Shaping a minibinder against a plant U-box domain

A phenylalanine in a loop marks this site on the U-box domain of Arabidopsis thaliana probable ubiquitin conjugation factor E4. Around it lie prolines, isoleucines, a tyrosine and several arginines. The binder has 70 residues and meets the site with two helices.

Target sequence: EIPDEFLDPIQYTLMRDPVILPSSRITVDRPIIQRHLLSDNHDPFNRAHLTSDMLIPDIELKAKIDEFVKSHQSK

Starting binder: SSSDEEEIERLADEIVDDLQKIFIKLVKEENGGDDDDDEDAIKRAAEKIKKKQKKAARKVVKRMKAEASS

Predicted complex (target, then binder):
Amino acid sequence: EIPDEFLDPIQYTLMRDPVILPSSRITVDRPIIQRHLLSDNHDPFNRAHLTSDMLIPDIELKAKIDEFVKSHQSK
Amino acid sequence: SSSDEEEIERLADEIVDDLQKIFIKLVKEENGGDDDDDEDAIKRAAEKIKKKQKKAARKVVKRMKAEASS
Repeated sequence: EIPDEFLDPIQYTLMRDPVILPSSRITVDRPIIQRHLLSDNHDPFNRAHLTSDMLIPDIELKAKIDEFVKSHQSK
Repeated sequence: SSSDEEEIERLADEIVDDLQKIFIKLVKEENGGDDDDDEDAIKRAAEKIKKKQKKAARKVVKRMKAEASS
């Protein structure tokens, strides 16, 4: 069971590269938001202007996800 | 208050509508975009995640309202 905090809130898949949206401060998976940004330069949670260069890596969440994956792969 | 909860629900529903459209668009793009049978399956998948999308949307709305009050 994957904790909800590790799931991307747009597609609900495990995040591989979590990034923070600076306006809404929601964390999403980089490949998912980058595909959205190909057609729409807005934050999906508050419609603020958003481009790929504004994405902020969520280093703490990435570390938690990596630890979770490592601990569950050894089973 | 209960009136704040009603406003949070309305605003969260607007965000969920946007998230639903984005989910469907992105998944259709992965599937090549032309099959009517795929569209029904995609809409069912979108419905299954809607409750979780609503939870995220409420969190965003609550944060926005808290910042507007300070």

All structures and outcomes here are computed rather than measured, so every verdict on binding is a prediction. Each round alters the running best, initially the starting binder. Residues belong to the binder unless marked as the target's.

1. Lys52→Met, Gln53→Phe and Arg63→Gln rank far lower, and the binder can no longer be placed reliably. On helix 2, Lys52 originally forms a salt bridge with target Asp4, while Gln53 and Arg63 hydrogen-bond to the backbone of target Ile10 and Ser24, respectively. Losing these polar links may matter, but their effects cannot be separated.

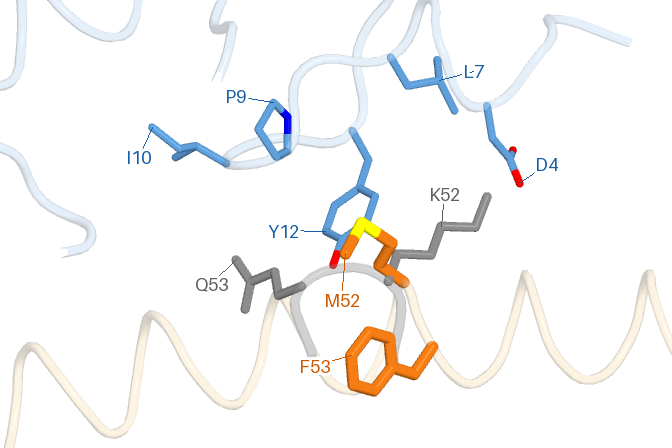
Lys52→Met and Gln53→Phe near target Asp4, Ile10 and Tyr12, with old side chains gray, new ones orange and target residues blue. Here and below, any dashes link polar atoms that lie close in one sampled model; a bond that most other predictions lack is treated as absent in the text.

2. Glu30→Ala, Asp38→Val and Lys51→Pro leave the ranking about level. Alanine gives up a helix 1 salt bridge to target Arg35, suggesting that this pairing is dispensable. The other positions make no lasting target contact.

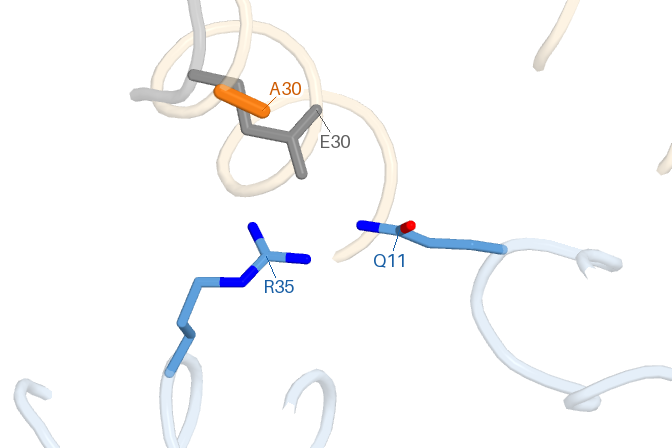
Glu30→Ala beside target Gln11 and Arg35.

3. With Ile15→Thr, Glu47→Lys and Ile49→Val, the modelled interface holds steady. Threonine still rests on target Phe45, while the shorter Val49 only grazes target Gln11 and Tyr12, so close packing there seems optional. Position 47 stays out of contact.

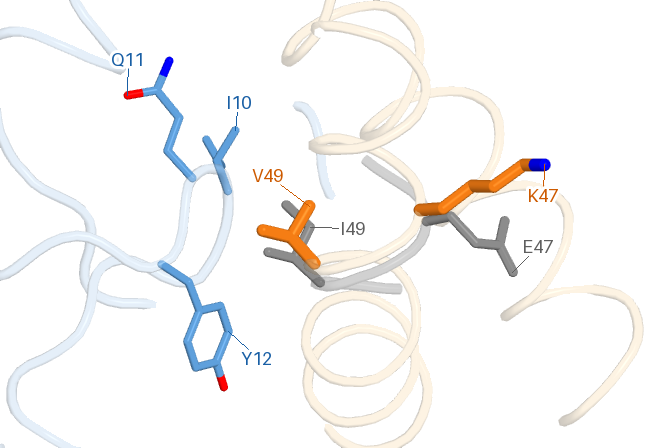
Ile49→Val and Glu47→Lys with target Ile10, Gln11 and Tyr12.

4. After Asp18→Met, Ile22→Thr and Arg63→Tyr, the modelled interface deteriorates. Met18 replaces a salt bridge to target Arg47 with packing, and the smaller, polar Thr22 keeps target His36 but loses target Pro44. Tyr63 disengages, and Glu67 loses its bridge to target Arg25. Any of these losses could contribute.

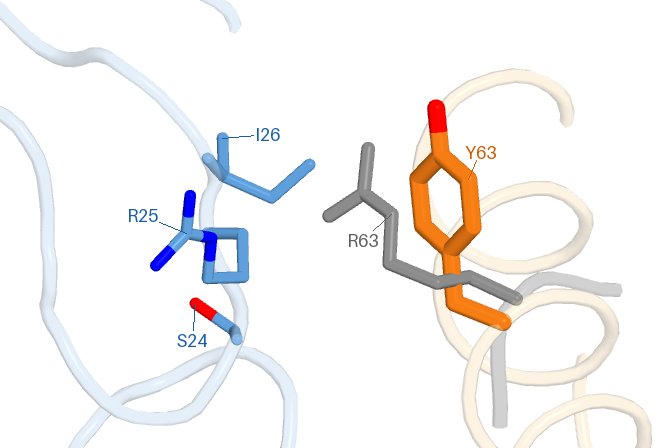
Arg63→Tyr near target Ser24, Arg25 and Ile26.

5. Asp18→Asn, Phe23→Leu and Lys52→Arg make little difference. Asn18 trades its salt bridge for a hydrogen bond to the backbone of target Pro44. Leu23 still lies against target Gln11, and Arg52 preserves the positive charge that pairs with target Asp4.

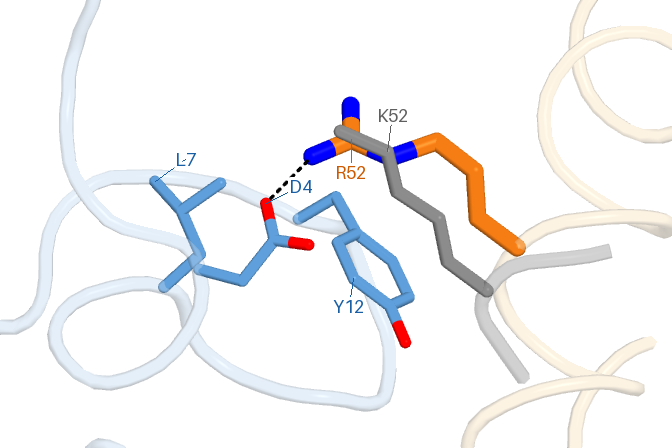
Lys52→Arg with target Asp4, Leu7 and Tyr12.

6. Asp18→His, Lys52→Ala and Ala56→Met rank alongside the running best. His18 hydrogen-bonds to target Pro44 and Arg47, and Met56 reaches target Pro9. These gains may offset the lost salt bridges at 18 and 52, along with Ile15 leaving target Phe45 and Gln53 releasing target Ile10.

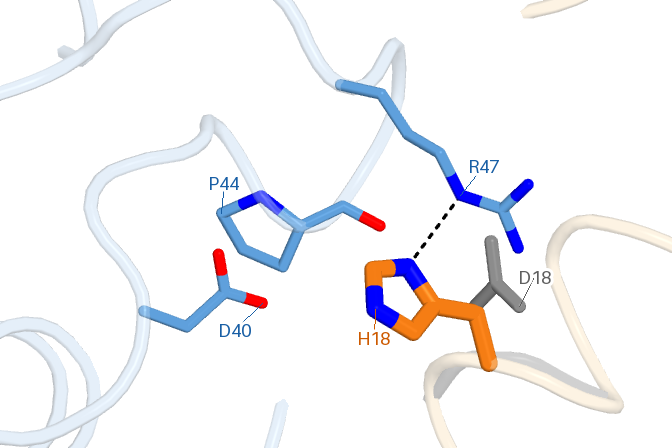
Asp18→His near target Asp40, Pro44 and Arg47.

7. Leu19→Phe, Lys25→Leu and Gln53→Asp send the design far lower, leaving its position on the target uncertain. Phenylalanine may crowd the spot where Leu19 meets target Phe45. Leucine cannot keep lysine's hydrogen bond to target Ser39, and aspartate lacks the donor that glutamine offers the target backbone.

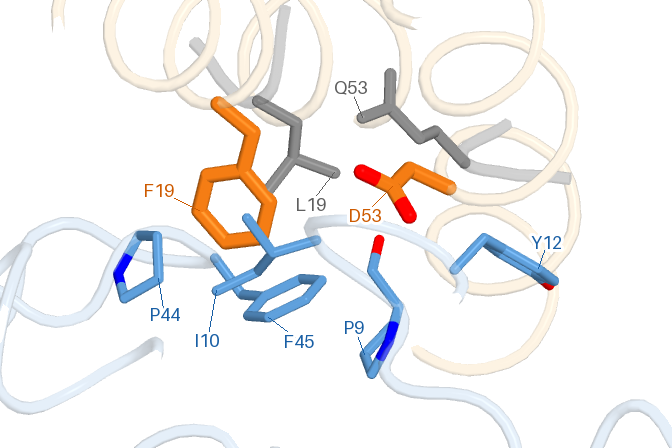
Leu19→Phe and Gln53→Asp, overlaid on the earlier pose, near target Ile10, Pro44 and Phe45.

8. Glu9→Asp, Lys25→Arg and Asp34→Gly hardly move the ranking. Arginine, another long, positive donor, retains the hydrogen bond to target Ser39. Positions 9 and 34 have no steady partner on the target.

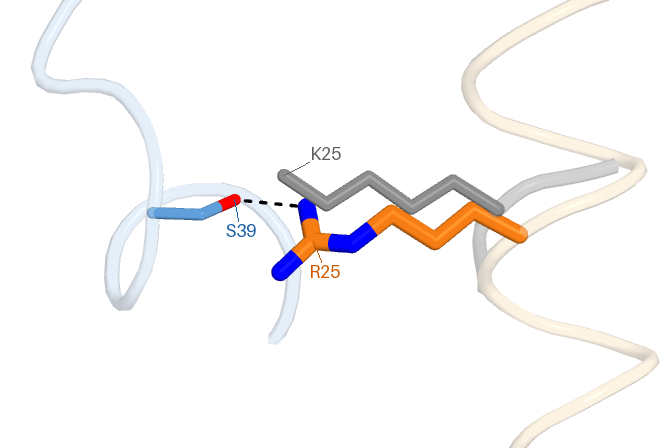
Lys25→Arg beside target Ser39.

9. With Asp18→Leu, Ile22→Phe and Glu30→Arg, the modelled interface deteriorates sharply. Phe22 extends its packing to target Ile10 and Ile32, but the other substitutions remove salt bridges to target Arg47 and Arg35. The added packing may not repay those losses, or the ring itself may fit poorly.

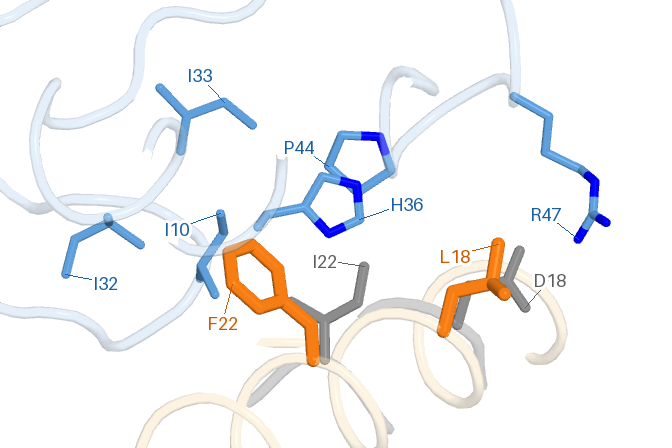
Ile22→Phe and Asp18→Leu among target Ile10, Ile32, His36, Pro44 and Arg47.

10. Ile15→Glu, Leu26→Lys and Lys52→Arg rank much lower, and no dependable complex emerges. Arg52 is tolerated in round 5, so suspicion falls on the new charges, which replace hydrocarbon against target Phe45 and Arg35, respectively. Neither is tested alone.

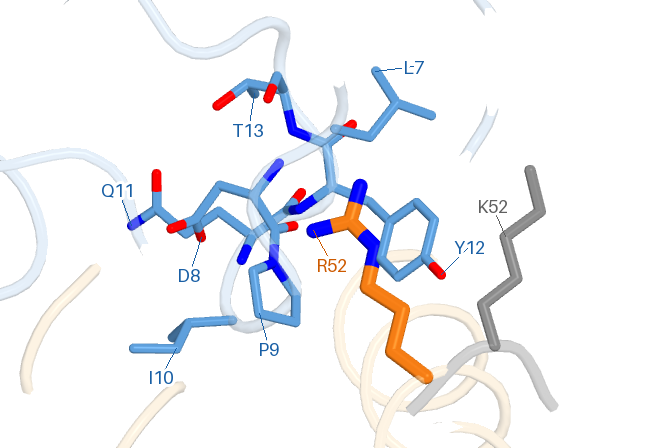
Lys52→Arg, overlaid on the earlier pose, near target Leu7, Asp8 and Tyr12.

11. Ile15→Pro, Lys48→Ala and Gln53→Lys also rank far lower, without a trustworthy binding geometry. Proline may distort helix 1 where it meets target Phe45, and lysine may not reproduce glutamine's bond to target Ile10. Lys48 has no steady contact to lose.

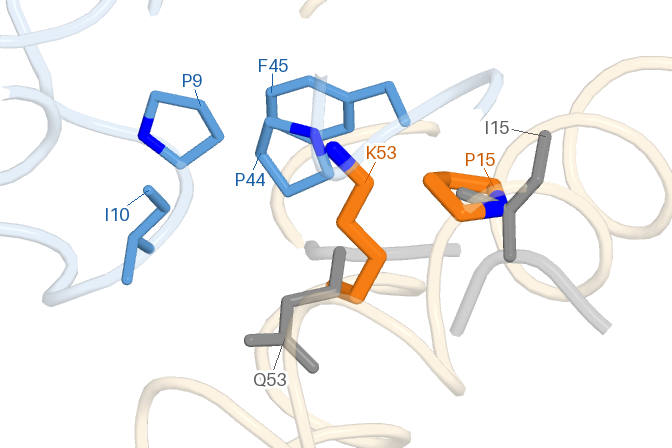
Gln53→Lys and Ile15→Pro with target Pro9, Ile10, Pro44 and Phe45.

12. Under Leu19→Glu, Leu26→Val and Val27→Arg, the modelled interface deteriorates greatly and the placement becomes unreliable. Burying glutamate against target Phe45 would plausibly be costly. Valine also shortens the side chain resting on target Arg35, while Arg27 adds bulk near target Gln11.

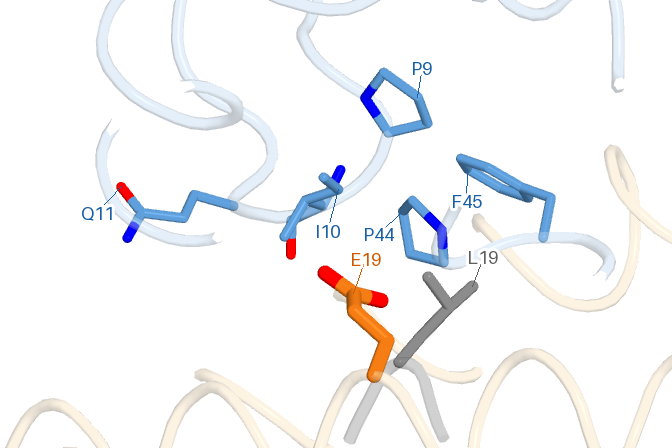
Leu19→Glu, overlaid on the earlier pose, near target Ile10, Pro44 and Phe45.

13. Asp18→Leu, Leu26→Lys and Glu29→Arg leave the rank essentially unchanged. Leu18 settles on target Pro44, Lys26 hydrogen-bonds to target Gln11, and Ile22 gains packing on target Ile10 and Ile32. This may compensate for lost salt bridges and for Arg29 facing the like-charged target Arg35. Tolerance of Lys26 here makes Glu15 the likelier problem in round 10.

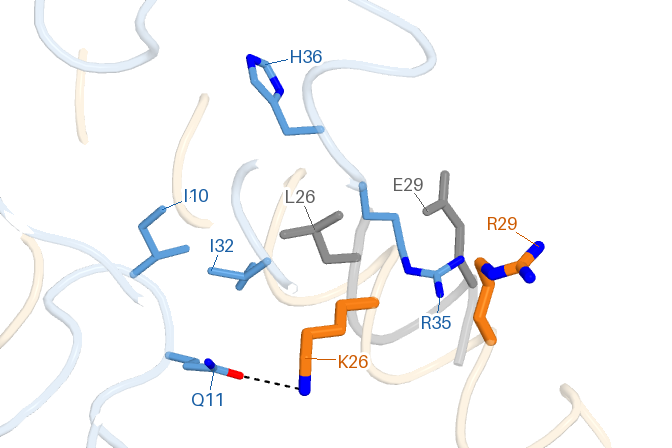
Leu26→Lys and Glu29→Arg near target Gln11, Ile32 and Arg35.

14. Lys25→Tyr, Lys52→Ile and Gln53→Val rank far lower, with no credible docked arrangement. Flexible polar partners of target Ser39, Asp4 and Ile10 give way to more hydrophobic ones. Adjacent β-branched residues might also weaken helix 2.

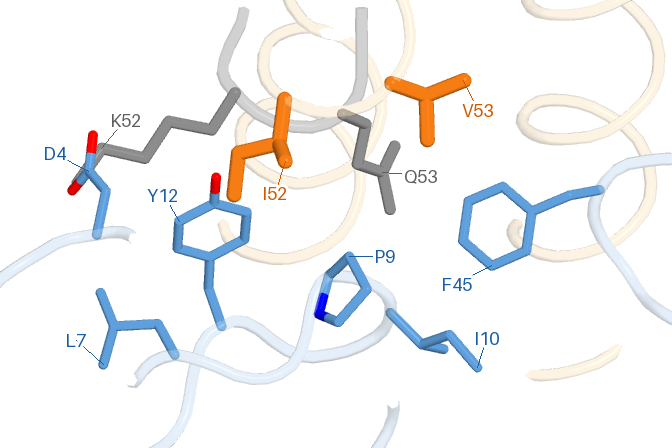
Lys52→Ile and Gln53→Val, overlaid on the earlier pose, near target Asp4, Ile10 and Tyr12.

15. With Lys28→Arg, Gln53→Trp and Ala56→Val, the modelled interface improves. Trp53 keeps the hydrogen bond to the backbone of target Ile10 and also engages that of target Pro9. Like glutamine, it carries a neutral NH donor, which the phenylalanine, aspartate, lysine and valine tried here all lack. Val56 presses against target Phe45, which alanine only brushes, while Arg28 makes no steady contact. Elsewhere, Leu19 reaches target Pro44 and Glu30 hydrogen-bonds to target Gln11. Either helix 2 change could explain the gain, and all three substitutions enter the running best.

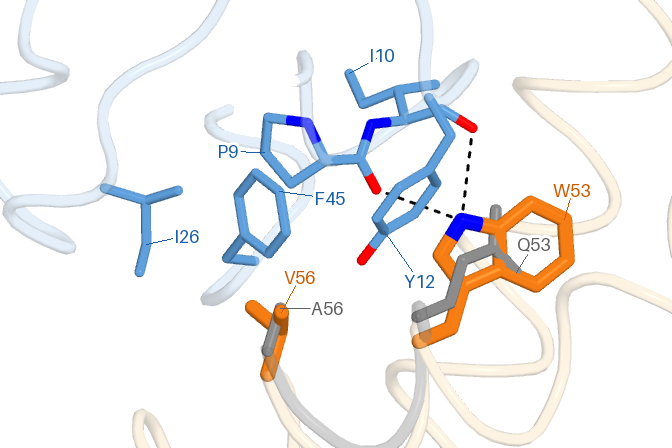
Gln53→Trp and Ala56→Val with target Pro9, Ile10 and Phe45.

16. Ser2→Pro, Ile49→Leu and Val60→Glu rank higher than that design. Val60 touches target Ile26 and Phe45, whereas glutamate lies against target Ser24, Phe45 and Asn46 and hydrogen-bonds to the last. Its methylenes can plausibly cover the ring while its tip finds a polar partner. Met64 also gains contact with target Asn46. Leu49 stays on target Tyr12 and Pro2 has no steady contact, so Glu60 is the likeliest contributor, though it is not isolated. All three are carried forward.

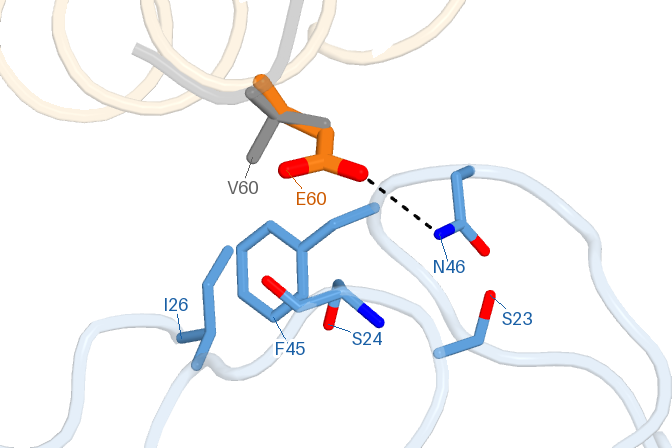
Val60→Glu among target Ser24, Ile26, Phe45 and Asn46.

17. Glu9→Asp, Arg63→Gln and Lys65→Leu roughly match the running best, which stays as it is. Gln63 loses the backbone bond to target Ser24 but removes a positive charge beside target Arg25, and these effects may cancel. The other positions do not engage the target.

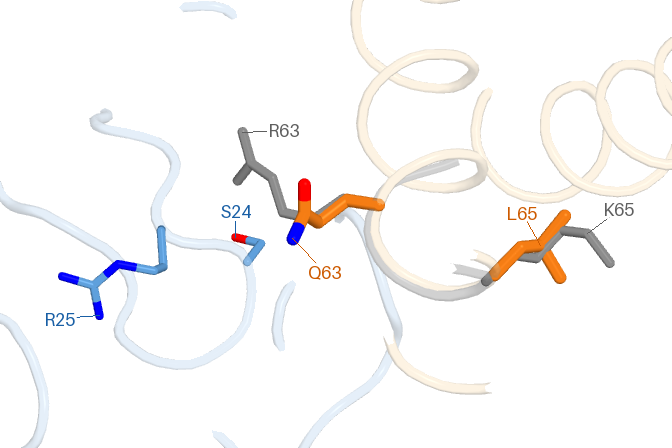
Arg63→Gln and Lys65→Leu with target Ser24 and Arg25.

18. Following Leu26→Asp, Glu60→Lys and Arg63→Tyr, the modelled interface deteriorates steeply. Asp26 takes up target Arg35 and Gln11 as Glu30 loses them, so the new bonds look like a mere exchange. Lys60 bonds to the backbone of target Ser24 but abandons target Phe45 and Asn46, a plausible cost, and Tyr63 again finds no partner.

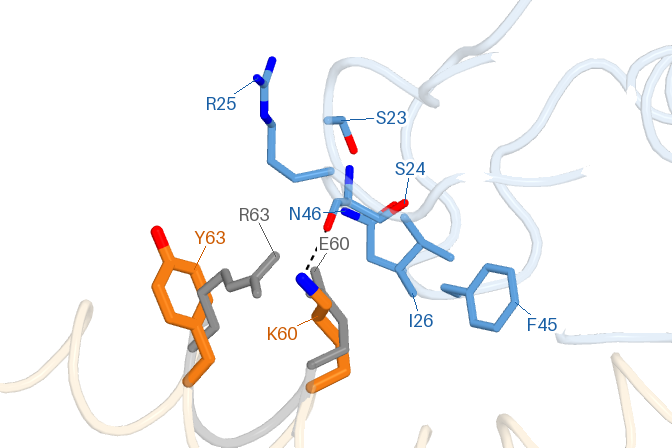
Glu60→Lys and Arg63→Tyr near target Ser24, Arg25, Phe45 and Asn46.

The overall best is the design from round 16, which ranks far higher than the start and has a confidently predicted interface. It carries Ser2→Pro, Lys28→Arg, Ile49→Leu, Gln53→Trp, Ala56→Val and Val60→Glu.

Final binder: SPSDEEEIERLADEIVDDLQKIFIKLVREENGGDDDDDEDAIKRAAEKLKKKWKKVARKEVKRMKAEASS

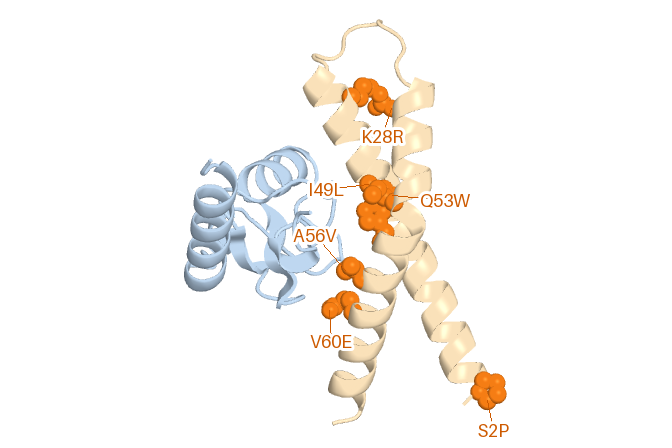
The final complex, with the target pale blue, the binder pale orange and side chains that differ from the start as orange spheres.

The predictions favor a binder that covers target Pro44 and Phe45 with medium-sized aliphatic side chains, here Ile15, Leu19, Ile22 and Val56. Beside that patch they favor a neutral donor at 53, tryptophan in the best design, for the backbone of target Pro9 and Ile10, and glutamate at 60 reaching target Asn46.

The rim appears more forgiving. Leu49 and Lys52 rest on target Tyr12, lysine or arginine at 25 serves target Ser39, and acids at 14, 18, 29 and 30 meet target Arg47 and Arg35, although several of these salt bridges can go at little predicted cost. Because substitutions always come in groups, the cautions are inferences: avoid charge or proline at 15, charge or extra bulk at 19, threonine or phenylalanine at 22, loss of the neutral donor at 53, and lysine at 60.